Minibinder against competence protein ComFB: substitutions at the interface

The starting design is an 86-residue helical minibinder aimed at competence protein ComFB from Gemmatimonadota; the target sequence used here may be one domain of the full protein. Structures and binding outcomes alike are computed from modelled complexes of the two proteins, not measured.

Target sequence: MKNVIELIVVQEYERLLPAVSDFCGCDLCREDVLVYALNRLTPQYVTQPTGEILTGVAMQGDQAHADVAVVLLDGFRRVRANPRPGHESRK
Starting design: NPELRRLRTIVRAIELLAEISPDPSVASFLPKLRRILRSLRSPRMRRRLLRAVDEAIARMEDESAAEFLRIRRRSLERAIRRLENQ

Here is the predicted structure of the unmutated complex.
């Protein structure tokens, strides 16, 4: 059982990460951005996410991609401004 | 109108990217986007939006940000076409 939205959010996080200034990208900050985004998106559970499902059906809509981008970018902004204690920059 | 809501969401995503981008050429683009967002019912402003995004893509040095904008540009064009064909 897999939430397809989680997979797509992780993929979009990785695509956006290089475009965000002054963001450390460590594991703690990554977790905080992903949790922020996932808690603001409606989950879509499937029994077996296949390559066809991941590429063709669930997130090919312009609206769905825009929704994911908005919550991720807002998460980057918030975590960048107030990172969790103990975070560390990764190179 | 669902297509208008879609346009507003796409513009919001672009706005957020522009807020976090280190590219200084984006700074003058952000106030323009905010004004356009208020007037997306206007066909003139929707055409102005497409031109502004194309201008931003041409000036961006950050390839990840430019690729994000290219994807959104296609989404904007499709949403505008559907809205204006009704």
């Amino acid at each position: 059982m897999k939430n397809v939205i989680e997979l797509i959010v992780v993929q979009e996080y990785e695509r956006l990460l290089p475009a965000v200034s002054d963001f450390c990208g460590c594991d703690l900050c990554r977790e905080d951005v992903l949790v922020y985004a996932l808690n603001r998106l409606t989950p879509q559970y499937v029994t077996q996410p296949t390559g066809e499902i991941l590429t063709g059906v669930a997130m090919q809509g312009d609206q769905a991609h825009a929704d994911v981008a908005v919550v991720l970018l807002d998460g980057f902004r918030r975590v960048r401004a107030n990172p969790r204690p103990g975070h560390e920059s990764r190179k | 109108n669902p297509e208008l809501r879609r346009l507003r969401t796409i513009v919001r995503a672009i706005e957020l990217l522009a807020e976090i981008s280190p590219d200084p050429s984006v700074a003058s683009f952000l106030p323009k986007l905010r004004r356009i967002l208020r007037s997306l019912r206007s066909p003139r402003m929707r055409r102005r939006l497409l031109r502004a995004v194309d201008e931003a893509i041409a000036r961006m040095e950050d390839e990840s940000a430019a690729e994000f904008l290219r994807i959104r540009r296609r989404s904007l064009e499709r949403a505008i076409r559907r809205l204006e064909n009704q």

The starting design lays helix 1 and helix 4 against a mostly helical face of the target. On helix 1, the binder's Leu16, Leu17 and Ile20 cover a greasy patch centred on target Val70 and Leu73, while Arg6 and Thr9 meet target Gln63 and Ala66. Arg12 also lies on Val70, though close to the like-charged target Arg77, and Glu19 forms a salt bridge with that arginine. On helix 4, Phe68 sits against target Leu16, Ala69 and Leu73, Ser64 against Pro18 and Ala19, and Ile71 against Arg15. Ser75 and Arg78 both reach target Asp62. Each mutant below is compared with the incumbent, the best design so far, which at first is this one.

1. This mutant has valine in place of Leu16, in the middle of helix 1. The leucine rests on target Val70 and Leu73. Predicted binding is much weaker, and the incumbent stays. The model gives no trustworthy placement for the mutant, so new contacts cannot be read. Valine is shorter than leucine and probably fills the greasy patch less well.

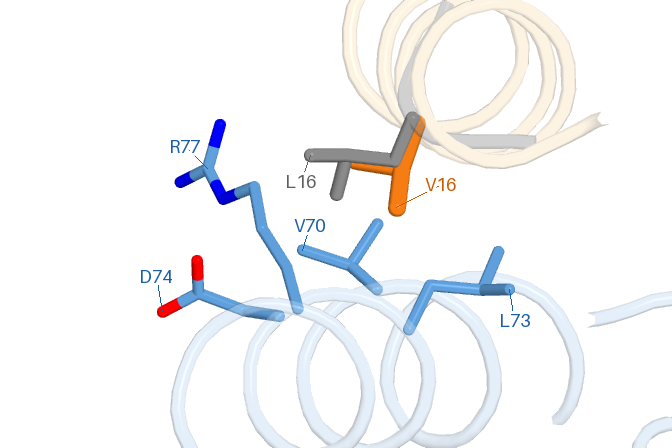
Leucine (gray) and valine (orange) at binder position 16, laid onto the earlier pose, with target Val70, Leu73, Asp74 and Arg77 in blue. In every panel, a dashed line is a polar contact in that particular model; the text follows the consensus of the predictions, so the two can differ.

2. The substitution is leucine in place of Ser21, in the loop just after helix 1. The serine makes only slight contact with target Ala19 and Ser21. The mutant is a much poorer predicted binder, and the incumbent is kept. Its pose is too uncertain to show what the leucine does; a likely problem is a bulkier, greasy side chain where a small polar one sat.

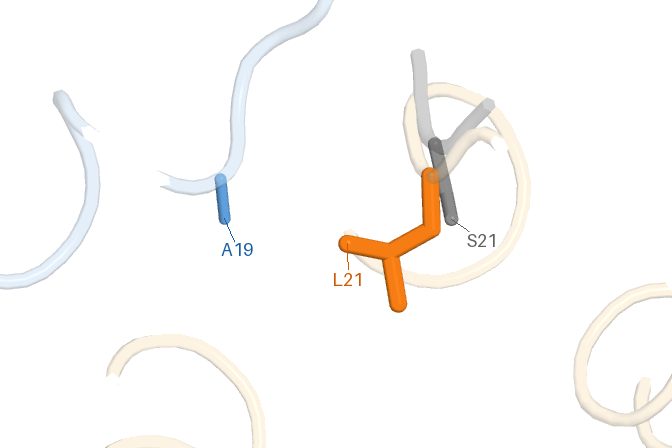
Leucine in place of Ser21, with target Ala19.

3. Here tryptophan stands in place of Leu16, the residue that covers target Val70 and Leu73. The substitution is predicted to weaken binding greatly, so the incumbent is unchanged. Again the modelled interface is not reliable enough to describe. Tryptophan is far larger than leucine and may simply not fit in the space available.

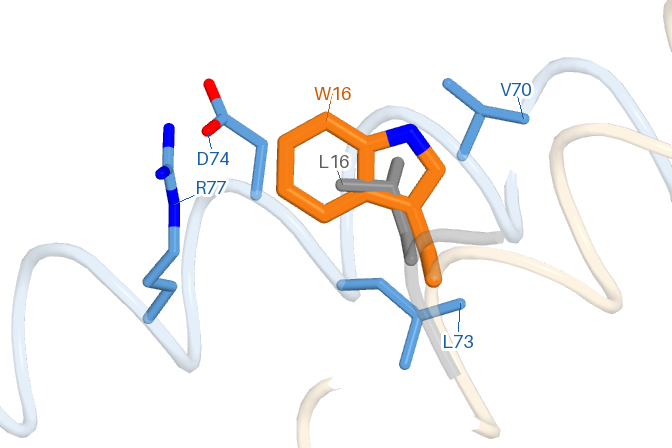
Tryptophan in place of Leu16, with target Val70, Leu73, Asp74 and Arg77.

4. Tyrosine now takes the place of Leu16, again at the contact with target Val70 and Leu73. The complex is predicted to be strongly destabilized, and the incumbent carries on. No dependable contacts emerge from the model. With valine, tryptophan and tyrosine all faring badly, the position seems to need a side chain close to leucine in size and shape.

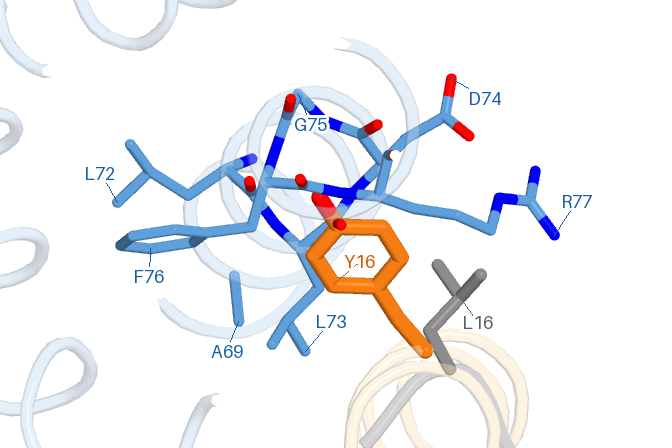
Tyrosine in place of Leu16, laid onto the earlier pose, with target Ala69, Leu72, Leu73, Asp74, Gly75, Phe76 and Arg77.

5. Leucine goes in place of Ile20, near the end of helix 1. The isoleucine touches target Val20, Leu73, Arg77 and Arg80, and its backbone hydrogen-bonds to Ser21 and Arg80. Predicted binding is much stronger, and this mutant becomes the incumbent. Leu20 keeps Val20, Leu73, Arg77 and the backbone bonding to Ser21, but loses Arg80. The contact list therefore does not explain the gain; the different branching of two equally greasy side chains may matter.

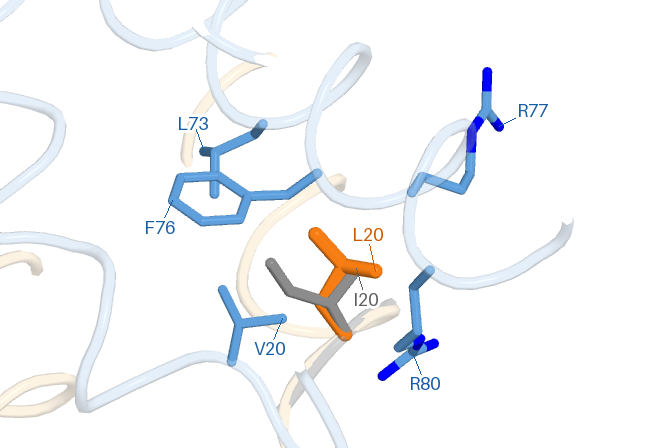
Leucine in place of Ile20, with target Val20, Leu73, Phe76, Arg77 and Arg80.

6. Two substitutions come together: alanine in place of Leu17 on helix 1, and asparagine in place of Ser75 on helix 4. Leu17 lies against target Leu73, and Ser75 hydrogen-bonds to target Asp62. The double mutant is a much poorer predicted binder, so the incumbent stands. Neither new residue can be placed with confidence. Alanine gives up most of leucine's greasy surface, which may contribute, but the pair cannot be separated here.

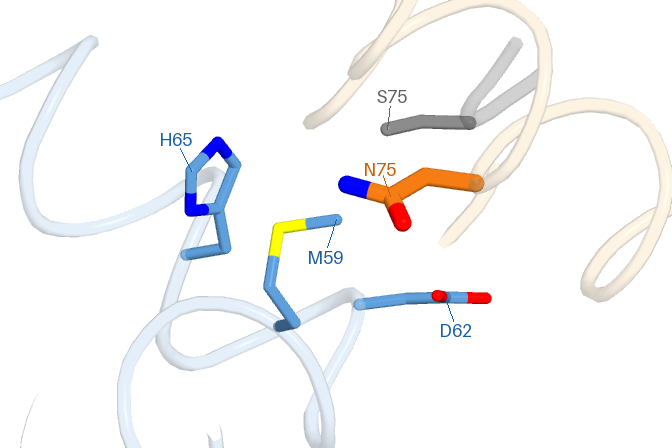
Asparagine in place of Ser75, with target Met59, Asp62 and His65.

7. Asparagine replaces Arg78, toward the end of helix 4, where the arginine forms a salt bridge with target Asp62. Predicted binding is about the same, and the incumbent is retained. Asn78 makes a hydrogen bond to Asp62 instead. The opposite-charge pairing at this spot seems to add little to the prediction.

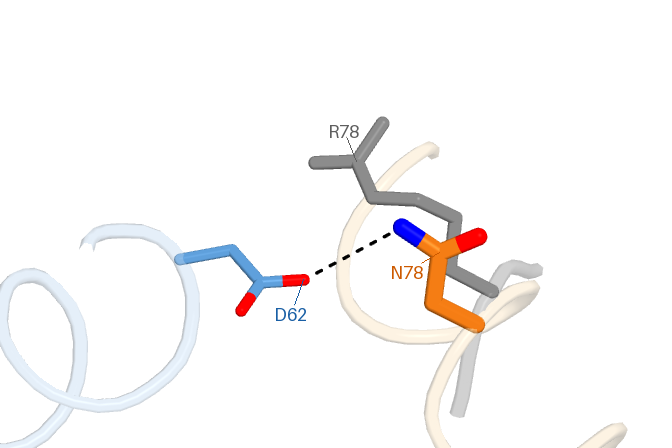
Asparagine in place of Arg78, with target Asp62.

8. This mutant carries tyrosine in place of Leu17, whose partner is target Leu73. Binding is predicted to be weaker, and the incumbent does not change. Tyr17 turns to target Leu16 and Ala19 rather than Leu73, and the binder's Phe68 loses its contact with target Ala69. The larger aromatic ring probably disturbs the fit between the helices and the target.

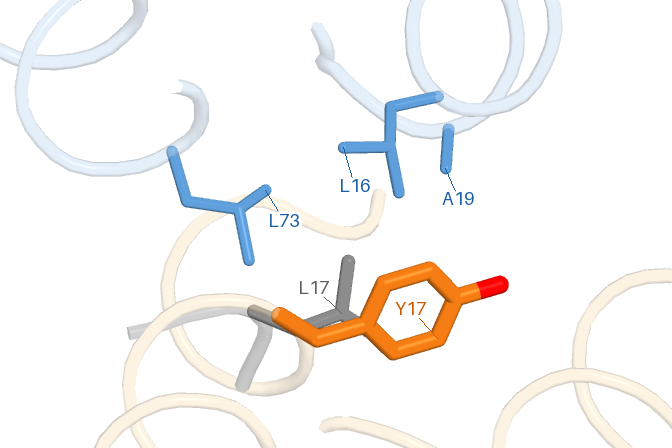
Tyrosine in place of Leu17, with target Leu16, Ala19 and Leu73.

9. Tryptophan is placed where Ala13 was, on the face of helix 1 that lies close to the target. The alanine only grazes target Ala69, Val70 and Leu73. The substitution is predicted to destabilize the complex severely, leaving the incumbent in place. The model cannot settle where the tryptophan goes. An alanine this near the target probably leaves little room for a side chain so large.

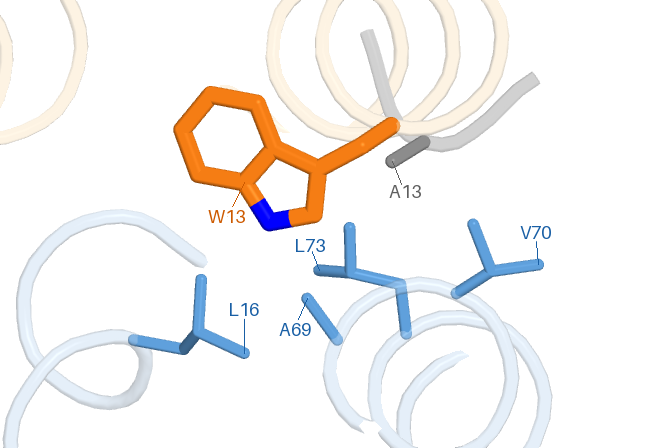
Tryptophan in place of Ala13, with target Leu16, Ala69, Val70 and Leu73.

10. Glutamine in place of Ala13 is combined with asparagine in place of the binder's own Asp62, which sits in the loop before helix 4. Ala13 lightly meets target Ala69, Val70 and Leu73; the binder's Asp62 lightly meets target Pro18 and Ala19. Predicted binding is much weaker, and the incumbent remains. Gln13 lies on Val70, while the Asn62 side chain hydrogen-bonds to the backbone of Pro18 and touches Ala19. Ser64 also gains a hydrogen bond to the backbone of target Arg15. Against that, Arg6, Thr9 and Arg12 lose their contacts with Gln63, Ala66 and Val70, perhaps because the longer Gln13 pushes helix 1 away.

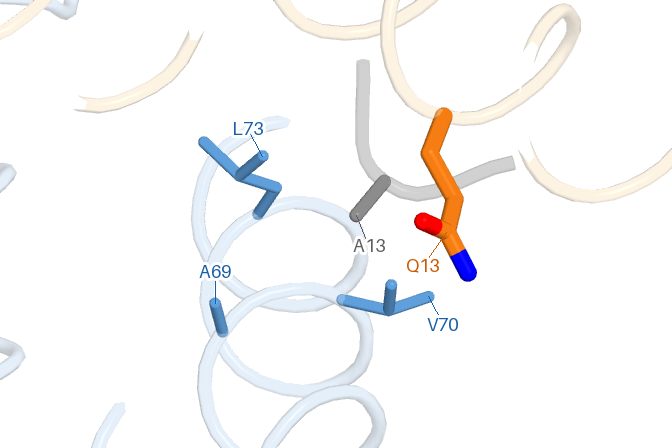
Glutamine in place of Ala13, with target Ala69, Val70 and Leu73.

11. Isoleucine returns in place of Leu20, together with serine in place of Ala65 on helix 4. Leu20 touches target Val20, Leu73 and Arg77, with backbone bonding to Ser21; Ala65 just reaches target Ala19. The mutant is a poorer predicted binder, so the incumbent holds. Ile20 regains Arg80 and keeps the other contacts, and Ser65 meets Ala19 as lightly as before. The contacts give no reason for the drop. It agrees with the earlier preference for leucine at 20, though the serine could share in it.

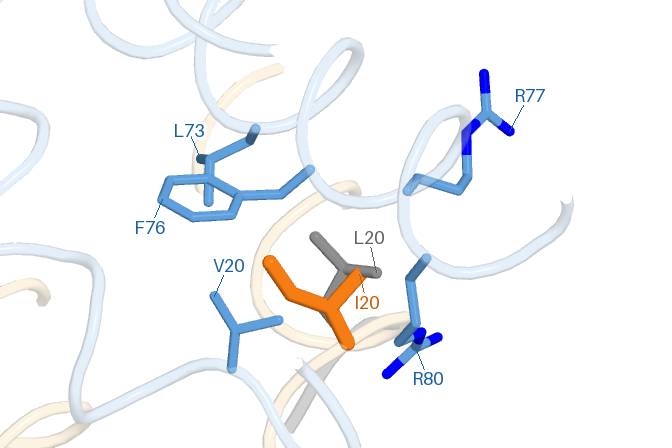
Isoleucine in place of Leu20, with target Val20, Leu73, Phe76, Arg77 and Arg80.

12. Asparagine in place of Thr9 is paired with aspartate in place of Leu20, both on helix 1. Thr9 rests on target Ala66, and Leu20 on Val20, Leu73 and Arg77. This pair is predicted to weaken binding greatly, and the incumbent is not replaced. No reliable pose shows where the new residues go. A charged aspartate is a poor match for greasy Val20 and Leu73, a likely factor, though the asparagine is not tested alone.

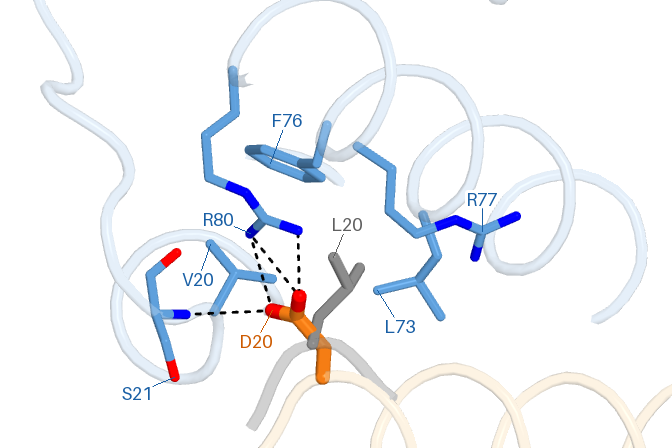
Aspartate in place of Leu20, with target Val20, Ser21, Leu73, Phe76, Arg77 and Arg80.

13. Alanine in place of Arg6 on helix 1 joins arginine in place of Ile71 on helix 4. Arg6 hydrogen-bonds to target Gln63, and Ile71 lies against target Arg15. The double mutant is a better predicted binder and becomes the incumbent. Ala6 keeps only a faint contact with Gln63. Arg71 forms a salt bridge with target Glu12 but also sits close to the like-charged Arg15. The new salt bridge may help, yet the two substitutions are not separated here.

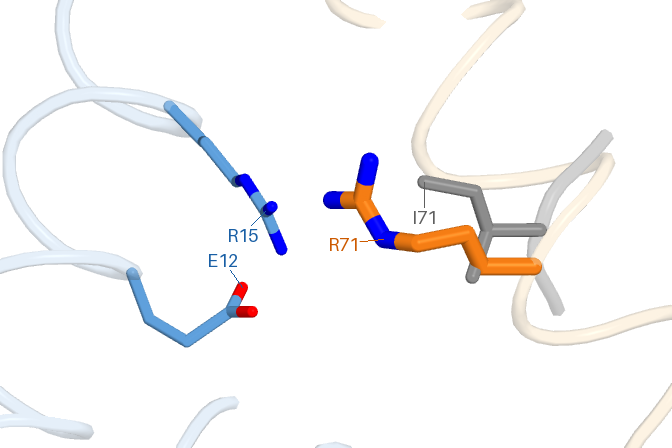
Arginine in place of Ile71, with target Glu12 and Arg15.

14. Asparagine alone goes in place of the binder's Asp62, which has slight contact with target Pro18 and Ala19. The substitution is predicted to strengthen binding, and the mutant is the new incumbent. The Asn62 side chain hydrogen-bonds to the backbone of Pro18, and the binder's Ser21 gains a hydrogen bond to the backbone of Ala19, while Pro22 loses its contact with target Ser21. The added polar contacts probably account for the gain. Asparagine also made the Pro18 bond beside Gln13, so the earlier loss more likely came from the glutamine.

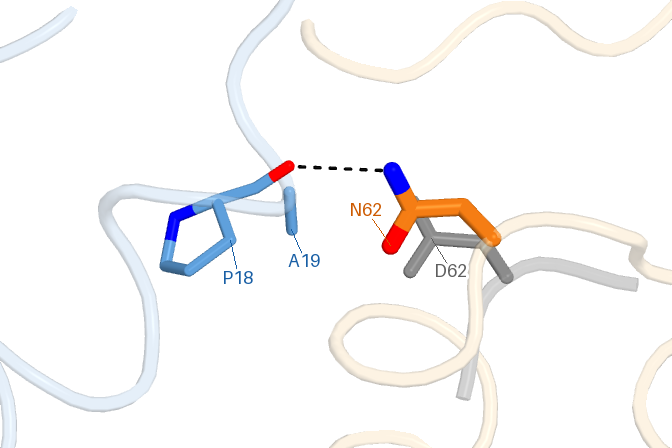
Asparagine in place of the binder's Asp62, with target Pro18 and Ala19.

15. Histidine is tried in place of Arg71, which pairs with target Glu12 and lies near Arg15. Predicted binding is essentially unchanged, and the incumbent is kept. His71 loses the salt bridge and has only a marginal contact with Arg15. The attraction to Glu12 may have been largely offset by the repulsion from Arg15.

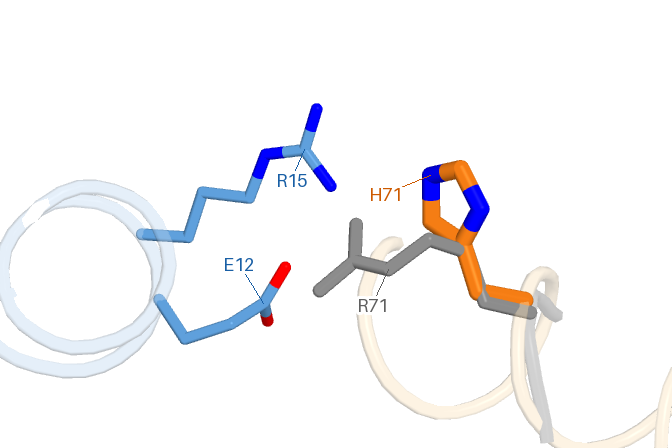
Histidine in place of Arg71, with target Glu12 and Arg15.

16. Two helix 4 substitutions are made at once: leucine in place of Ser64 and tyrosine in place of Ser75. Ser64 touches target Pro18 and Ala19, and Ser75 hydrogen-bonds to target Asp62. The complex is predicted to be less stable, and the incumbent stays. Leu64 holds on to Pro18 only, and Tyr75 lies against Asp62 and His65. Arg72 gains a salt bridge with Glu12, but Asn62 loses its hydrogen bond to Pro18. The larger side chains may crowd out that bond; which one matters more is unclear.

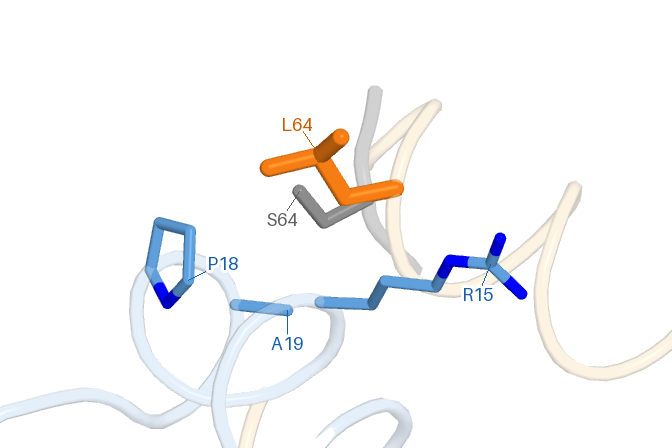
Leucine in place of Ser64, with target Arg15, Pro18 and Ala19.

17. Isoleucine replaces Arg71, the partner of target Glu12. The mutant is predicted to bind about equally well, so the incumbent does not move. Ile71 brushes against Arg15 and His65, and the neighbouring Arg72 hydrogen-bonds to His65. Since arginine, histidine and isoleucine come out alike here, Arg71 seems not to matter much, which hints that alanine at position 6 gave more of the gain when the two arrived together.

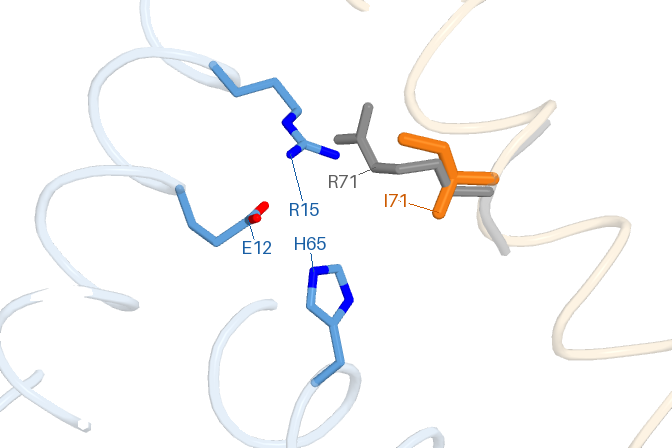
Isoleucine in place of Arg71, with target Glu12, Arg15 and His65.

18. Histidine stands in place of Arg78, which forms a salt bridge with target Asp62. Predicted binding shows no real change, and the incumbent is retained. His78 has only a slight contact with Asp62. As with asparagine, losing the salt bridge costs little, so this contact is probably a minor part of the interface.

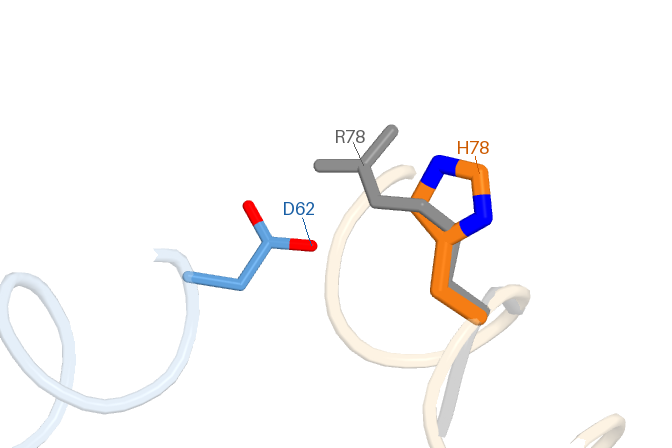
Histidine in place of Arg78, with target Asp62.

The best design overall is therefore the mutant from paragraph 14. It carries alanine at 6, leucine at 20, asparagine at 62 and arginine at 71, and its predicted binding is much stronger than that of the starting design.

Final design: NPELRALRTIVRAIELLAELSPDPSVASFLPKLRRILRSLRSPRMRRRLLRAVDEAIARMENESAAEFLRRRRRSLERAIRRLENQ

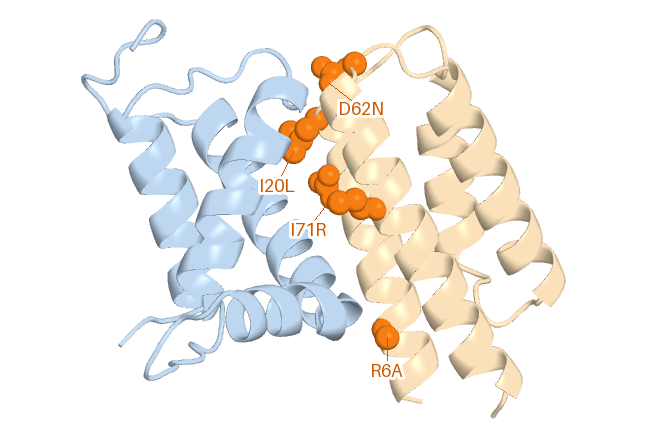
The whole final complex, target pale blue and binder pale orange, with the side chains that differ from the starting design as orange spheres.

What this target wants from a binder

The predictions favor a greasy ridge on helix 1 facing target Val70, Leu73 and Val20. Position 16 calls for leucine: one smaller side chain and two large aromatic ones all do far worse. Position 20 also favors leucine. Isoleucine does worse though its contacts look much the same, and aspartate fails badly, although both the return to isoleucine and the aspartate came with a second change. Leucine suits position 17 better than tyrosine; alanine looks poor there too, but was tried only alongside a change at Ser75.

Where the binder runs close to the target, small residues are favored. Tryptophan at 13 is much worse than alanine, and glutamine probably is too. Leucine at 21 is much worse than serine, whose side chain can bond to the backbone of target Ala19. At 62, an uncharged asparagine that bonds to the backbone of target Pro18 is favored over aspartate. Keeping serine at 64 and 75 looks sensible, but those positions were changed only in combination.

The charged edge is more forgiving. Position 71 accepts arginine, histidine or isoleucine, and 78 accepts arginine, asparagine or histidine, with little predicted difference, so a salt bridge there is optional. Alanine at 6 appears at least tolerated, and perhaps helpful. The main things to avoid are bulk at 13, 16 and 21, and probably a negative charge at 20.